# Tuning an antibody against an Lrp/AsnC ligand binding domain

The target is an Lrp/AsnC ligand binding domain-containing protein from Hyphomicrobiales.

Target sequence: MNCVFVQLRCKPGQAYKVADKIYEREIASELYSTSGDYDLLMKLYIPEGEDIGKFINDNILDIEGISRSLTTLTFKAF

Starting antibody Fv, numbered sequentially along each chain: VH: EVKLQESGGGLVQPGGSMKLSCVASGFTFSNYRMSWVRQSPEKGLEWVAEINVGFLGYATHYAESVKGKFIISRDDSKSRLYLQMNSLRAEDTGIYYCVLKIFKRYYKDYWGQGTSVTVSS VL: DIQLTQSPAFMAASPGEKVTITCSVSSSVDKDPFHWYQQKSETSPKPWIYGDKYLASGVPVRFSGSGSGTSYSLTISSMEAEDAATYYCQQRYDGTWTFGGGTKLEIK

Modelled complex:
């Protein structure tokens, strides 16, 4: 499993809808509302052998209401 | 260690009320949606209700079979999930499970041991 | 609304036999999760296969899942006595959960 963090910027008034859809897809390990340039911070685990970029594109970024994203790959947990 | 423990079940007469409780530990309770699922020999597994997290306004969803009769709620400060059951009927008889879905390194559901509810004269 | 139909409702298999259990979904639900659960007597259900094909932690490699759209299957390549249990499929859709009726699998 690959641990990945995704920050999401949502269109005005749509963070709630985006968060609810993320929960419904059952892909987020953790999901937080955040301040700053992004509205949501998501932690997820992607199965080995999956193309990480394609997985995020297909399962997260197609959700209506997302205007921007930033994906952070991780290499090692301490 | 994630642990879920249900309580509050028992025998109740038709038309009666009962409140179930689930005590949760081993995770940050306020960060996760929580659900109730019930099981009976005749109907098998049946989802009952789900409650969202606080920043989503604690939005709730109910199975049609219990809509208007049951109220799911949570107390994040006590890490407790509740199910208020009203106007109980025989078809509400079953084992009620508190359920948490977590998607960590592996997909994990956590189910409590269940609390038994019997609606009978 | 989504209905899940499991087949067969009941079956028995000898040790070493290949077992296939199916779950039909009344209409295709794009990208909403599909799961399999195992339940043994007097215990709560355990996640078994998630996302249609990924084994849950501790599930033996003799189990596999496959399918998409409206048809899903759970396969045991070689039946063992400990695999006797009831298996449920489950689909999440539009804020709700739907379970199949279950398949009770016994050892001969």
């Amino acid at each position: 499993m690959n641990c990945v963090f995704v920050q999401l910027r949502c269109k005005p008034g749509q963070a709630y809808k985006v968060a609810d859809k993320i929960y419904e897809r059952e892909i987020a390990s953790e999901l937080y509302s955040t301040s700053g340039d992004y509205d949501l911070l998501m932690k997820l685990y992607i199965p080995e052998g999956e193309d990480i970029g394609k997985f995020i594109n297909d399962n997260i970024l197609d959700i209506e209401g997302i205007s921007r994203s930033l994906t952070t790959l991780t290499f090692k947990a301490f | 260690e994630v642990k879920l423990q249900e309580s509050g079940g028992g025998l109740v007469q038709p038309g009666g009320s009962m409140k179930l409780s689930c005590v949760a530990s081993g995770f940050t309770f306020s960060n996760y949606r929580m659900s109730w699922v019930r099981q009976s020999p005749e109907k098998g597994l049946e989802w009952v209700a789900e409650i969202n997290v606080g920043f989503l306004g604690y939005a709730t969803h109910y199975a049609e079979s219990v809509k208007g009769k049951f109220i799911i709620s949570r107390d994040d400060s006590k890490s407790r999930l509740y199910l208020q059951m009203n106007s109980l009927r025989a078809e509400d008889t079953g084992i009620y499970y508190c359920v948490l879905k977590i998607f960590k390194r592996y997909y994990k559901d956590y189910w409590g041991q269940g609390t038994s509810v019997t609606v009978s004269s | 609304d989504i209905q899940l139909t499991q087949s067969p409702a009941f079956m028995a298999a000898s040790p070493g036999e290949k077992v296939t259990i199916t779950c039909s979904v009344s209409s295709s639900v794009d990208k909403d999760p599909f799961h399999w659960y195992q339940q043994k007597s007097e215990t709560s259900p355990k996640p078994w296969i998630y996302g249609d094909k990924y084994l849950a932690s501790g599930v033996p490699v003799r189990f596999s899942g496959s399918g998409s759209g409206t048809s899903y299957s759970l396969t045991i390549s070689s039946m063992e006595a400990e695999d006797a249990a009831t298996y449920y499929c489950q689909q999440r859709y539009d804020g709700t959960w739907t379970f199949g009726g279950g398949t009770k699998l016994e050892i001969k």

Every structure and binding effect here is a computer model's best guess, and none has been measured.

## The light-chain contacts and the heavy-chain loops

Round 1 makes light-chain Tyr54Trp and Arg92Glu. Tyr54 touches target Pro47 and hydrogen-bonds to Glu50, while Arg92 salt-bridges target Glu26 and bonds to Glu24's backbone. Is the pair tolerated without loss of affinity?

Result: No, predicted affinity plunges, and both are discarded. The model cannot place the antibody reliably. Charge repulsion at Glu92 is a plausible cause, though Trp54 may contribute.

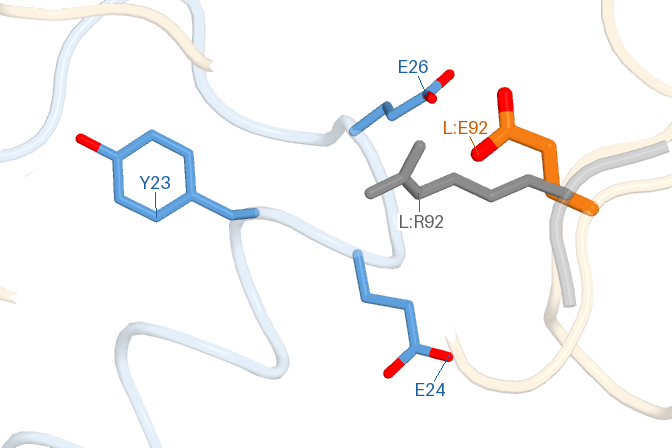
Light-chain Arg92Glu near target Tyr23, Glu24 and Glu26, with the old side chain gray, the new one orange and the target blue. Dashes in these pictures mark polar contacts in a single prediction; the discussion ignores those that don't recur across predictions.

Round 2 tries heavy-chain Phe103Tyr. The phenylalanine rests on target Glu26 and makes a backbone hydrogen bond to Ser29. What's the verdict?

Result: Neutral. Predicted binding holds level, so Phe103 stays. Tyrosine keeps both contacts and adds target Ala28, apparently to little benefit.

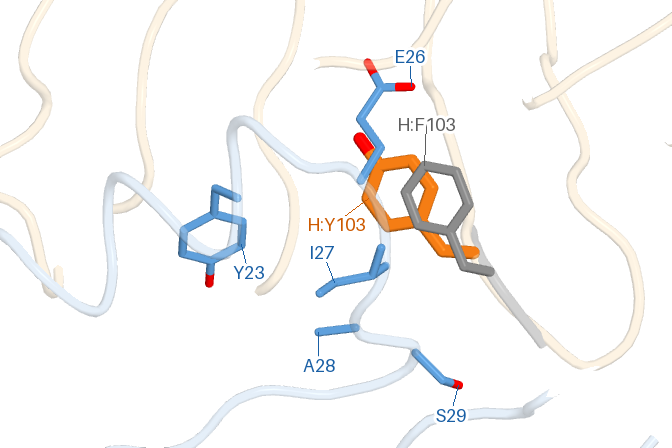
Heavy-chain Phe103Tyr near target Tyr23 and Glu26 through Ser29.

In round 3, heavy-chain Tyr32Ser replaces a ring that grazes target Ser29. Would this raise or lower binding?

Result: Probably neither, by prediction, and Tyr32 stays. Serine makes no lasting contact, but there seems little to lose.

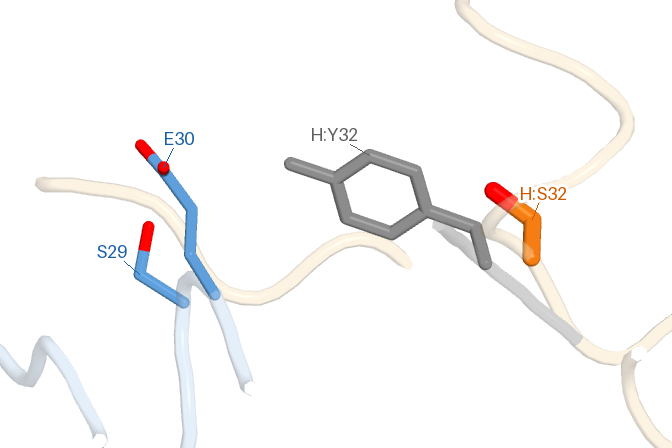
Heavy-chain Tyr32Ser near target Ser29 and Glu30.

Round 4 makes light-chain Tyr50Glu, at a framework position that just brushes target Met1. A help, a hindrance, or neither?

Result: A predicted hindrance, so it is dropped. The glutamate has no stable target contact, and light-chain Asp32 now leans on target Glu24. These small shifts don't clearly explain the loss.

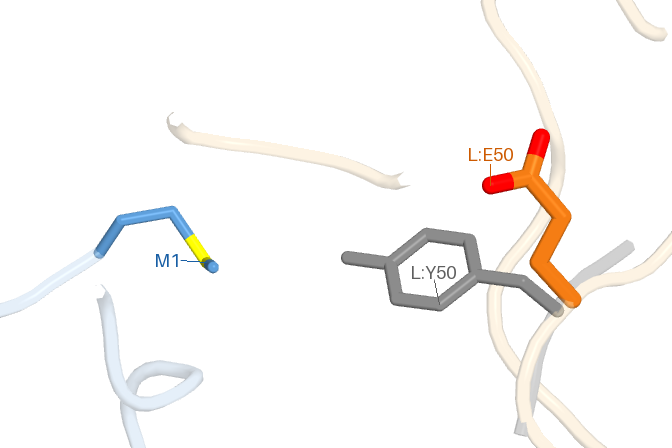
Light-chain Tyr50Glu near target Met1.

Round 5 combines heavy-chain Asn31Ser, Phe103Leu and Arg105His. Asn31 skims target Tyr23 and Tyr32, Phe103 meets Glu26 and Ser29, and Arg105 lies against Met1 and Tyr45. Are they tolerated?

Result: Yes, with predicted affinity about unchanged, and none is kept. Ser31 skims only Tyr23, His105 retains Tyr45, and Leu103 covers Glu26, Ile27 and Ala28 without the Ser29 bond. These positions seem forgiving.

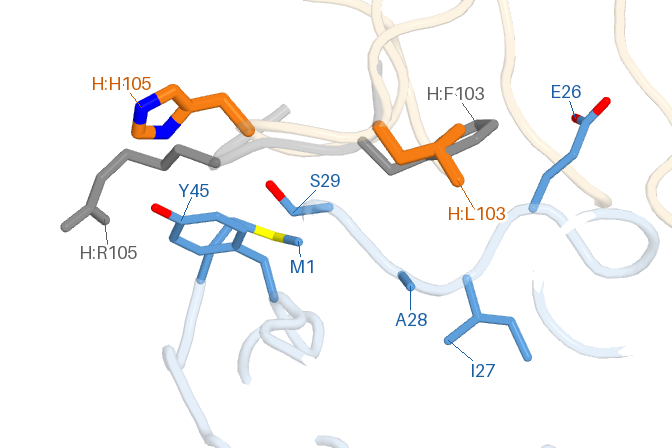
Heavy-chain Phe103Leu and Arg105His near target Met1, Glu26 through Ser29, and Tyr45.

## The third loop of each chain

Round 6 tries light-chain Gly95His. The glycine offers only a backbone hydrogen bond to target Glu24. What's the verdict?

Result: Favourable. Predicted binding improves, and His95 joins the working design. It keeps that bond, packs against target Asp20 and Glu24, and hydrogen-bonds to Asp20. A polar ring likely suits this acidic helix face because it both covers surface and donates a hydrogen bond.

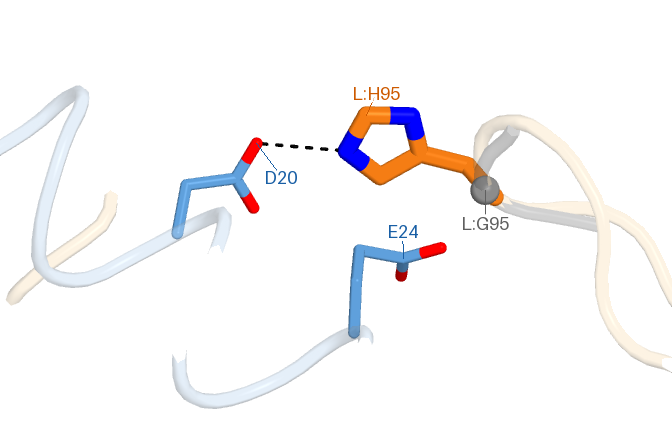
Light-chain Gly95His near target Asp20 and Glu24.

Round 7 makes heavy-chain Lys104Arg, where lysine hardly reaches target Ser29 and Tyr45. Should binding rise or fall?

Result: It is expected to do neither, so Lys104 stays. Arginine carries the same charge and remains just as peripheral.

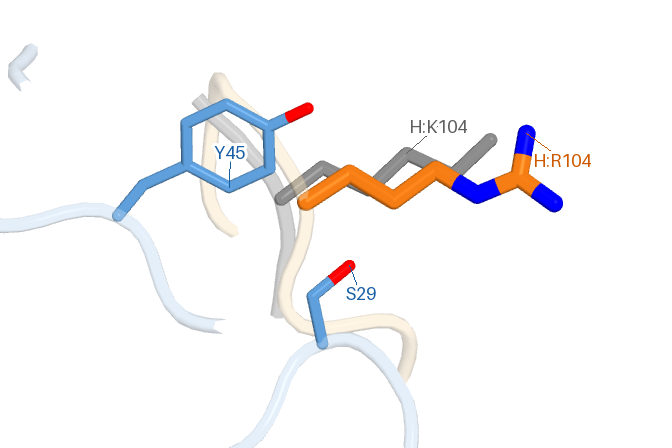
Heavy-chain Lys104Arg near target Ser29 and Tyr45.

Round 8 combines heavy-chain Arg105Tyr and Asp109Ala with light-chain His95Gly. Arg105 touches target Met1 and Tyr45, Asp109 has no regular partner, and His95 holds Asp20 and Glu24. Do they help or hinder?

Result: They hinder predicted binding and are dropped. Tyr105 keeps Tyr45, heavy-chain Tyr106 picks up Met1, and Ala109 stays out of contact. Gly95 retains only its backbone bond, so undoing round 6 probably accounts for some of the loss.

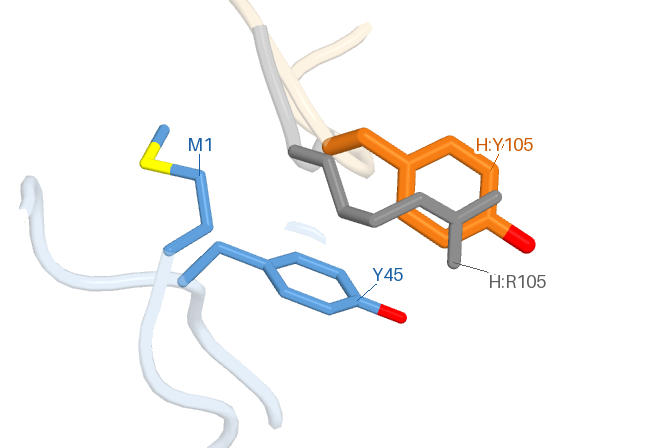
Heavy-chain Arg105Tyr near target Met1 and Tyr45.

## Around the target's helices

Round 9 pairs light-chain Lys31Arg and Tyr54Asn. Lys31 lies against target Arg25, bonds to Asp58's backbone and salt-bridges Asp62. Tyr54 meets target Pro47 and Glu50. Does affinity survive?

Result: No, predicted affinity falls, and neither is kept. Arg31 preserves lysine's contacts but brings its charge close to Arg25, while Asn54 loses touch with the target. Either could be responsible.

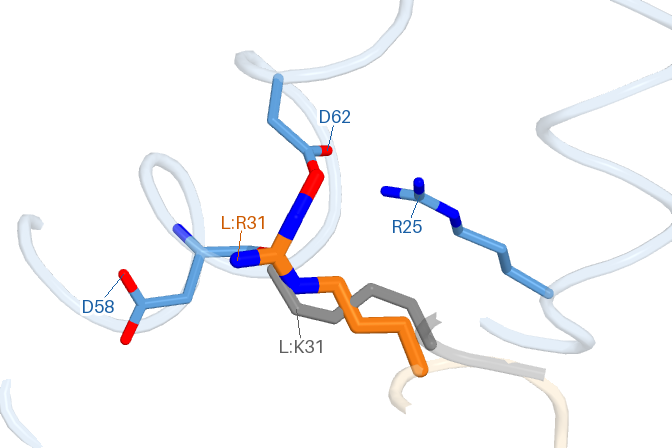
Light-chain Lys31Arg near target Arg25, Asp58 and Asp62.

Round 10 brings heavy-chain Phe55Leu and Arg105Glu together with light-chain His95Gly. Phe55 sits on target Ala19 and Ser33, Arg105 on Met1 and Tyr45, and His95 on Asp20 and Glu24. What's the verdict?

Result: Unfavourable, with weaker predicted binding, so all are set aside. Leu55 trades Ala19 for target Tyr16, Glu105 keeps only Tyr45, and Gly95 gives up Asp20. The missing histidine makes the other mutations hard to judge.

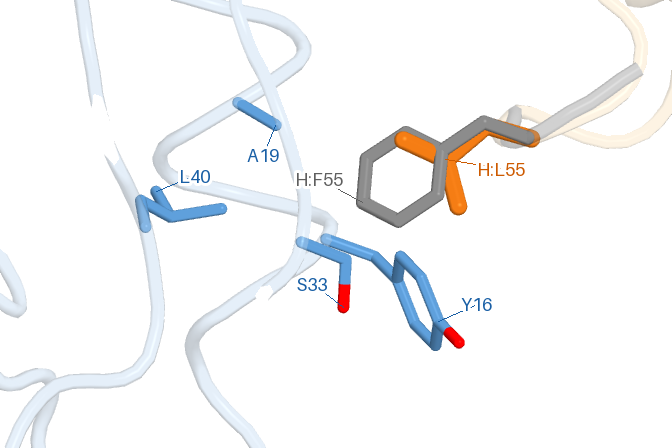
Heavy-chain Phe55Leu near target Tyr16, Ala19, Ser33 and Leu40.

Round 11 makes just heavy-chain Phe55Leu and light-chain His95Gly, starting from those same contacts. Would they raise or lower binding?

Result: Lower it, the model suggests, and both are dropped. Leu55 touches only target Ser33, and heavy-chain Arg33 and light-chain Arg92 lose their salt bridges to target Glu24. Glu105 is evidently unnecessary for a decline, leaving the loss of His95 as the likeliest cause.

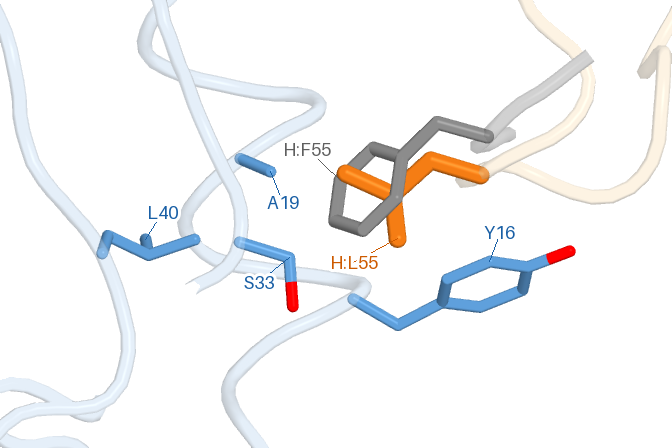
Heavy-chain Phe55Leu beside target Tyr16, Ala19, Ser33 and Leu40.

Round 12 pairs heavy-chain Asn31His with light-chain Arg92Tyr. Asn31 grazes target Tyr23, and Arg92 salt-bridges both Glu24 and Glu26. Help, hindrance, or neither?

Result: A hindrance in the model, so neither is kept. His31 still only grazes Tyr23. Tyr92 packs against Glu24 but cannot form salt bridges, which probably matters more.

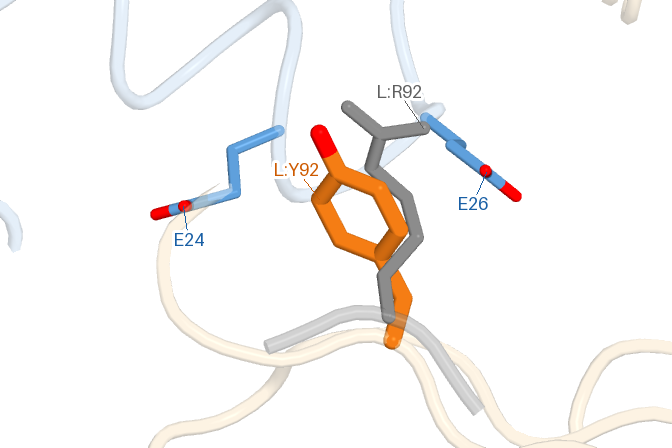
Light-chain Arg92Tyr near target Glu24 and Glu26.

Round 13 makes heavy-chain Arg33Lys and Leu56Ala. Arg33 packs against target Tyr23, bonds to its backbone and salt-bridges Glu24. Leu56 spans target Tyr16, Ala19, Asp20 and Tyr23. Are the smaller side chains tolerated?

Result: No, predicted affinity drops steeply, and both are discarded. Lys33 keeps only the Tyr23 packing, and Ala56 scarcely reaches Tyr16. Lost polar bonds and lost hydrophobic cover could both contribute.

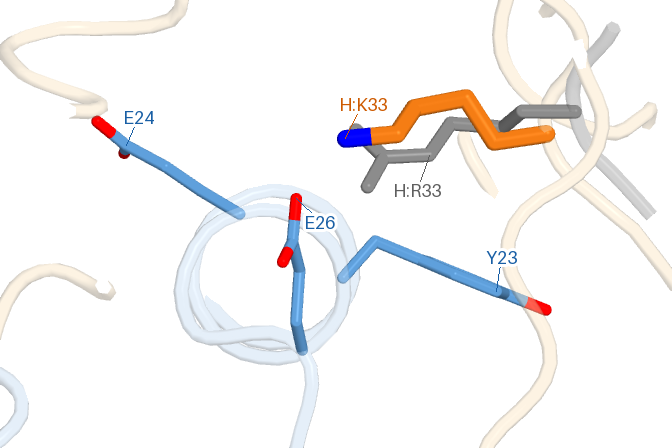
Heavy-chain Arg33Lys near target Tyr23, Glu24 and Glu26.

## The rim and the acidic centre

Round 14 pairs heavy-chain Lys104Asp with light-chain Lys31Met. Lys104 brushes target Ser29 and Tyr45, while Lys31 engages Arg25, Asp58 and Asp62. What's the verdict?

Result: Favourable. Predicted binding improves, and both enter the working design. Asp104 stays peripheral, and Met31 packs against target Arg25 and Asn59. A neutral side chain beside Arg25 may be worth the lost salt bridge, though neither mutation is tested alone.

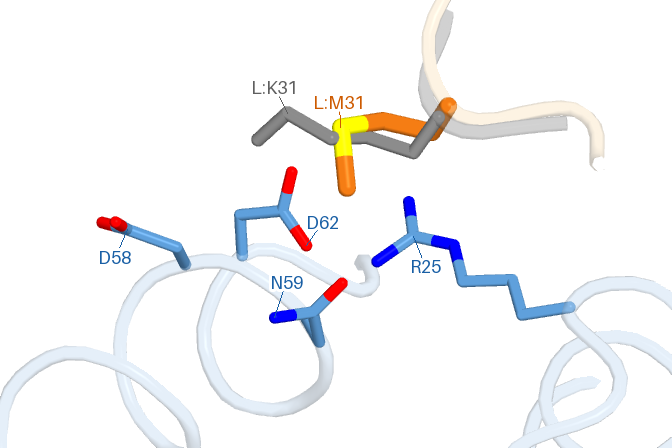
Light-chain Lys31Met near target Arg25, Asp58, Asn59 and Asp62.

Round 15 combines heavy-chain Asn31Met, Phe55Ile and Arg105Glu. Asn31 now makes a backbone bond to target Tyr23, Phe55 touches Leu31, and Arg105 meets Met1 and Tyr45. Should binding rise or fall?

Result: It is predicted to rise, and all three are carried forward. Met31 keeps the bond and reaches target Glu30 and Tyr32, Ile55 moves onto Tyr16, and Glu105 preserves arginine's packing. Broader nonpolar contact may help, but the credit cannot be divided.

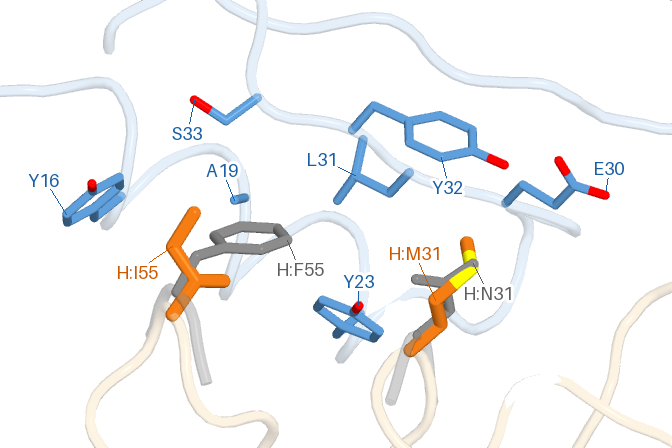
Heavy-chain Asn31Met and Phe55Ile near target Tyr16, Ala19, Tyr23 and Glu30 through Ser33.

Round 16 tries light-chain Asp30Glu, at a position with no persistent target contact. Does it help or hinder?

Result: Neither, really, by prediction, so Asp30 stays. The longer acid finds no partner either. Heavy-chain Glu105 gains a hydrogen bond to target Tyr45, without evident benefit.

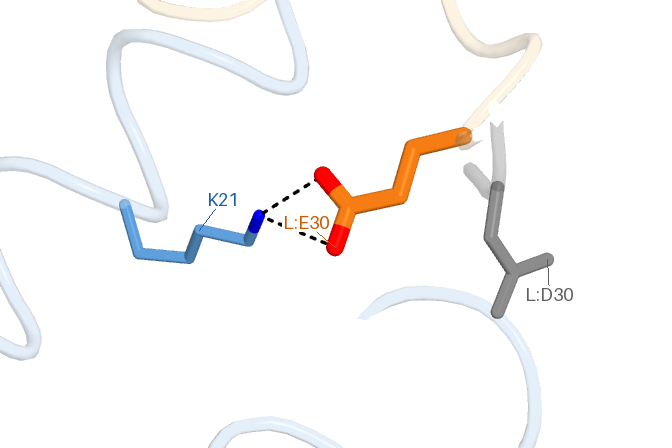
Light-chain Asp30Glu near target Lys21.

Round 17 pairs heavy-chain Val53Asn with light-chain Arg92Asp. Val53 rests on target Tyr23, and Arg92 salt-bridges Glu24 and Glu26. Is affinity preserved?

Result: No, it is predicted to fall sharply, and both are dropped. Asn53 hydrogen-bonds to Tyr23, while Asp92 puts a negative charge beside Glu26. Heavy-chain Arg33 and Asn52 also lose their bonds to target Glu24 and Asp20. Repulsion is a likely cause, though Asn53 may share the blame.

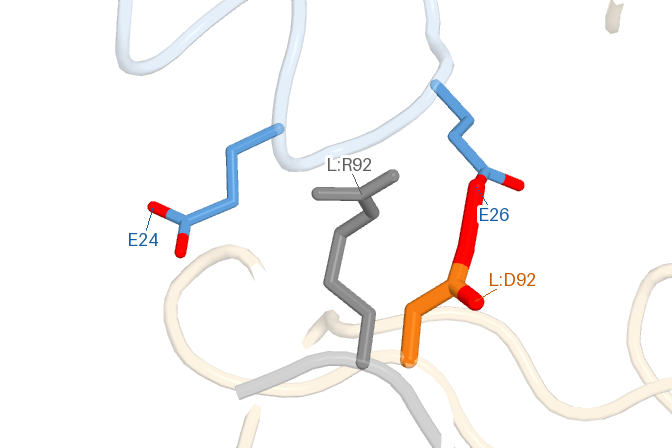
Light-chain Arg92Asp near target Glu24 and Glu26.

## The whole interface

The best design is round 15's, with far better predicted binding than the start. It carries heavy-chain Asn31Met, Phe55Ile, Lys104Asp and Arg105Glu, plus light-chain Lys31Met and Gly95His.

Final sequence: VH: EVKLQESGGGLVQPGGSMKLSCVASGFTFSMYRMSWVRQSPEKGLEWVAEINVGILGYATHYAESVKGKFIISRDDSKSRLYLQMNSLRAEDTGIYYCVLKIFDEYYKDYWGQGTSVTVSS VL: DIQLTQSPAFMAASPGEKVTITCSVSSSVDMDPFHWYQQKSETSPKPWIYGDKYLASGVPVRFSGSGSGTSYSLTISSMEAEDAATYYCQQRYDHTWTFGGGTKLEIK

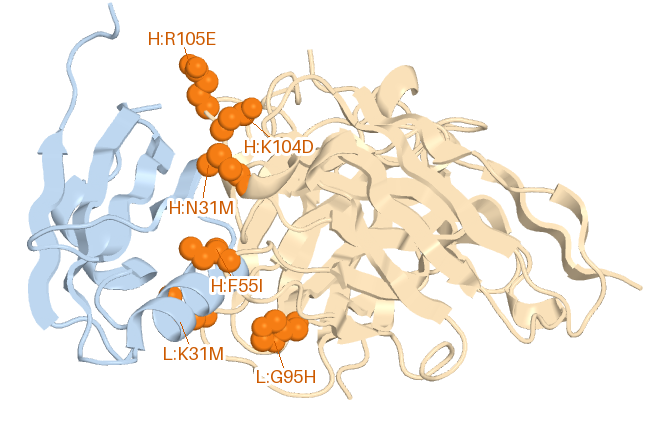
The final complex, with the target pale blue, the antibody pale orange and the mutated side chains as orange spheres.

The predictions favor positive charges and hydrogen-bond donors facing target Asp20, Glu24 and Glu26. Light-chain Arg92 and His95 and heavy-chain Arg33 and Lys101 fill that role, and His95 is the only gain traced to a single mutation.

Target Tyr16, Ala19 and Tyr23 appear to want hydrophobic cover, supplied by heavy-chain Val53, Ile55 and Leu56. At the rim, the predictions favor designs with methionine at position 31 of both chains and tyrosine at light-chain 54. Heavy-chain 103 to 105 accept more variety.

The changes to avoid are an acid at light-chain 50, reverting light-chain His95 to glycine, and trimming heavy-chain Arg33 and Leu56 together. Above all, the predictions favor keeping light-chain Arg92: although it is never mutated alone, every design replacing it fares worse, and those with an acid there fare far worse.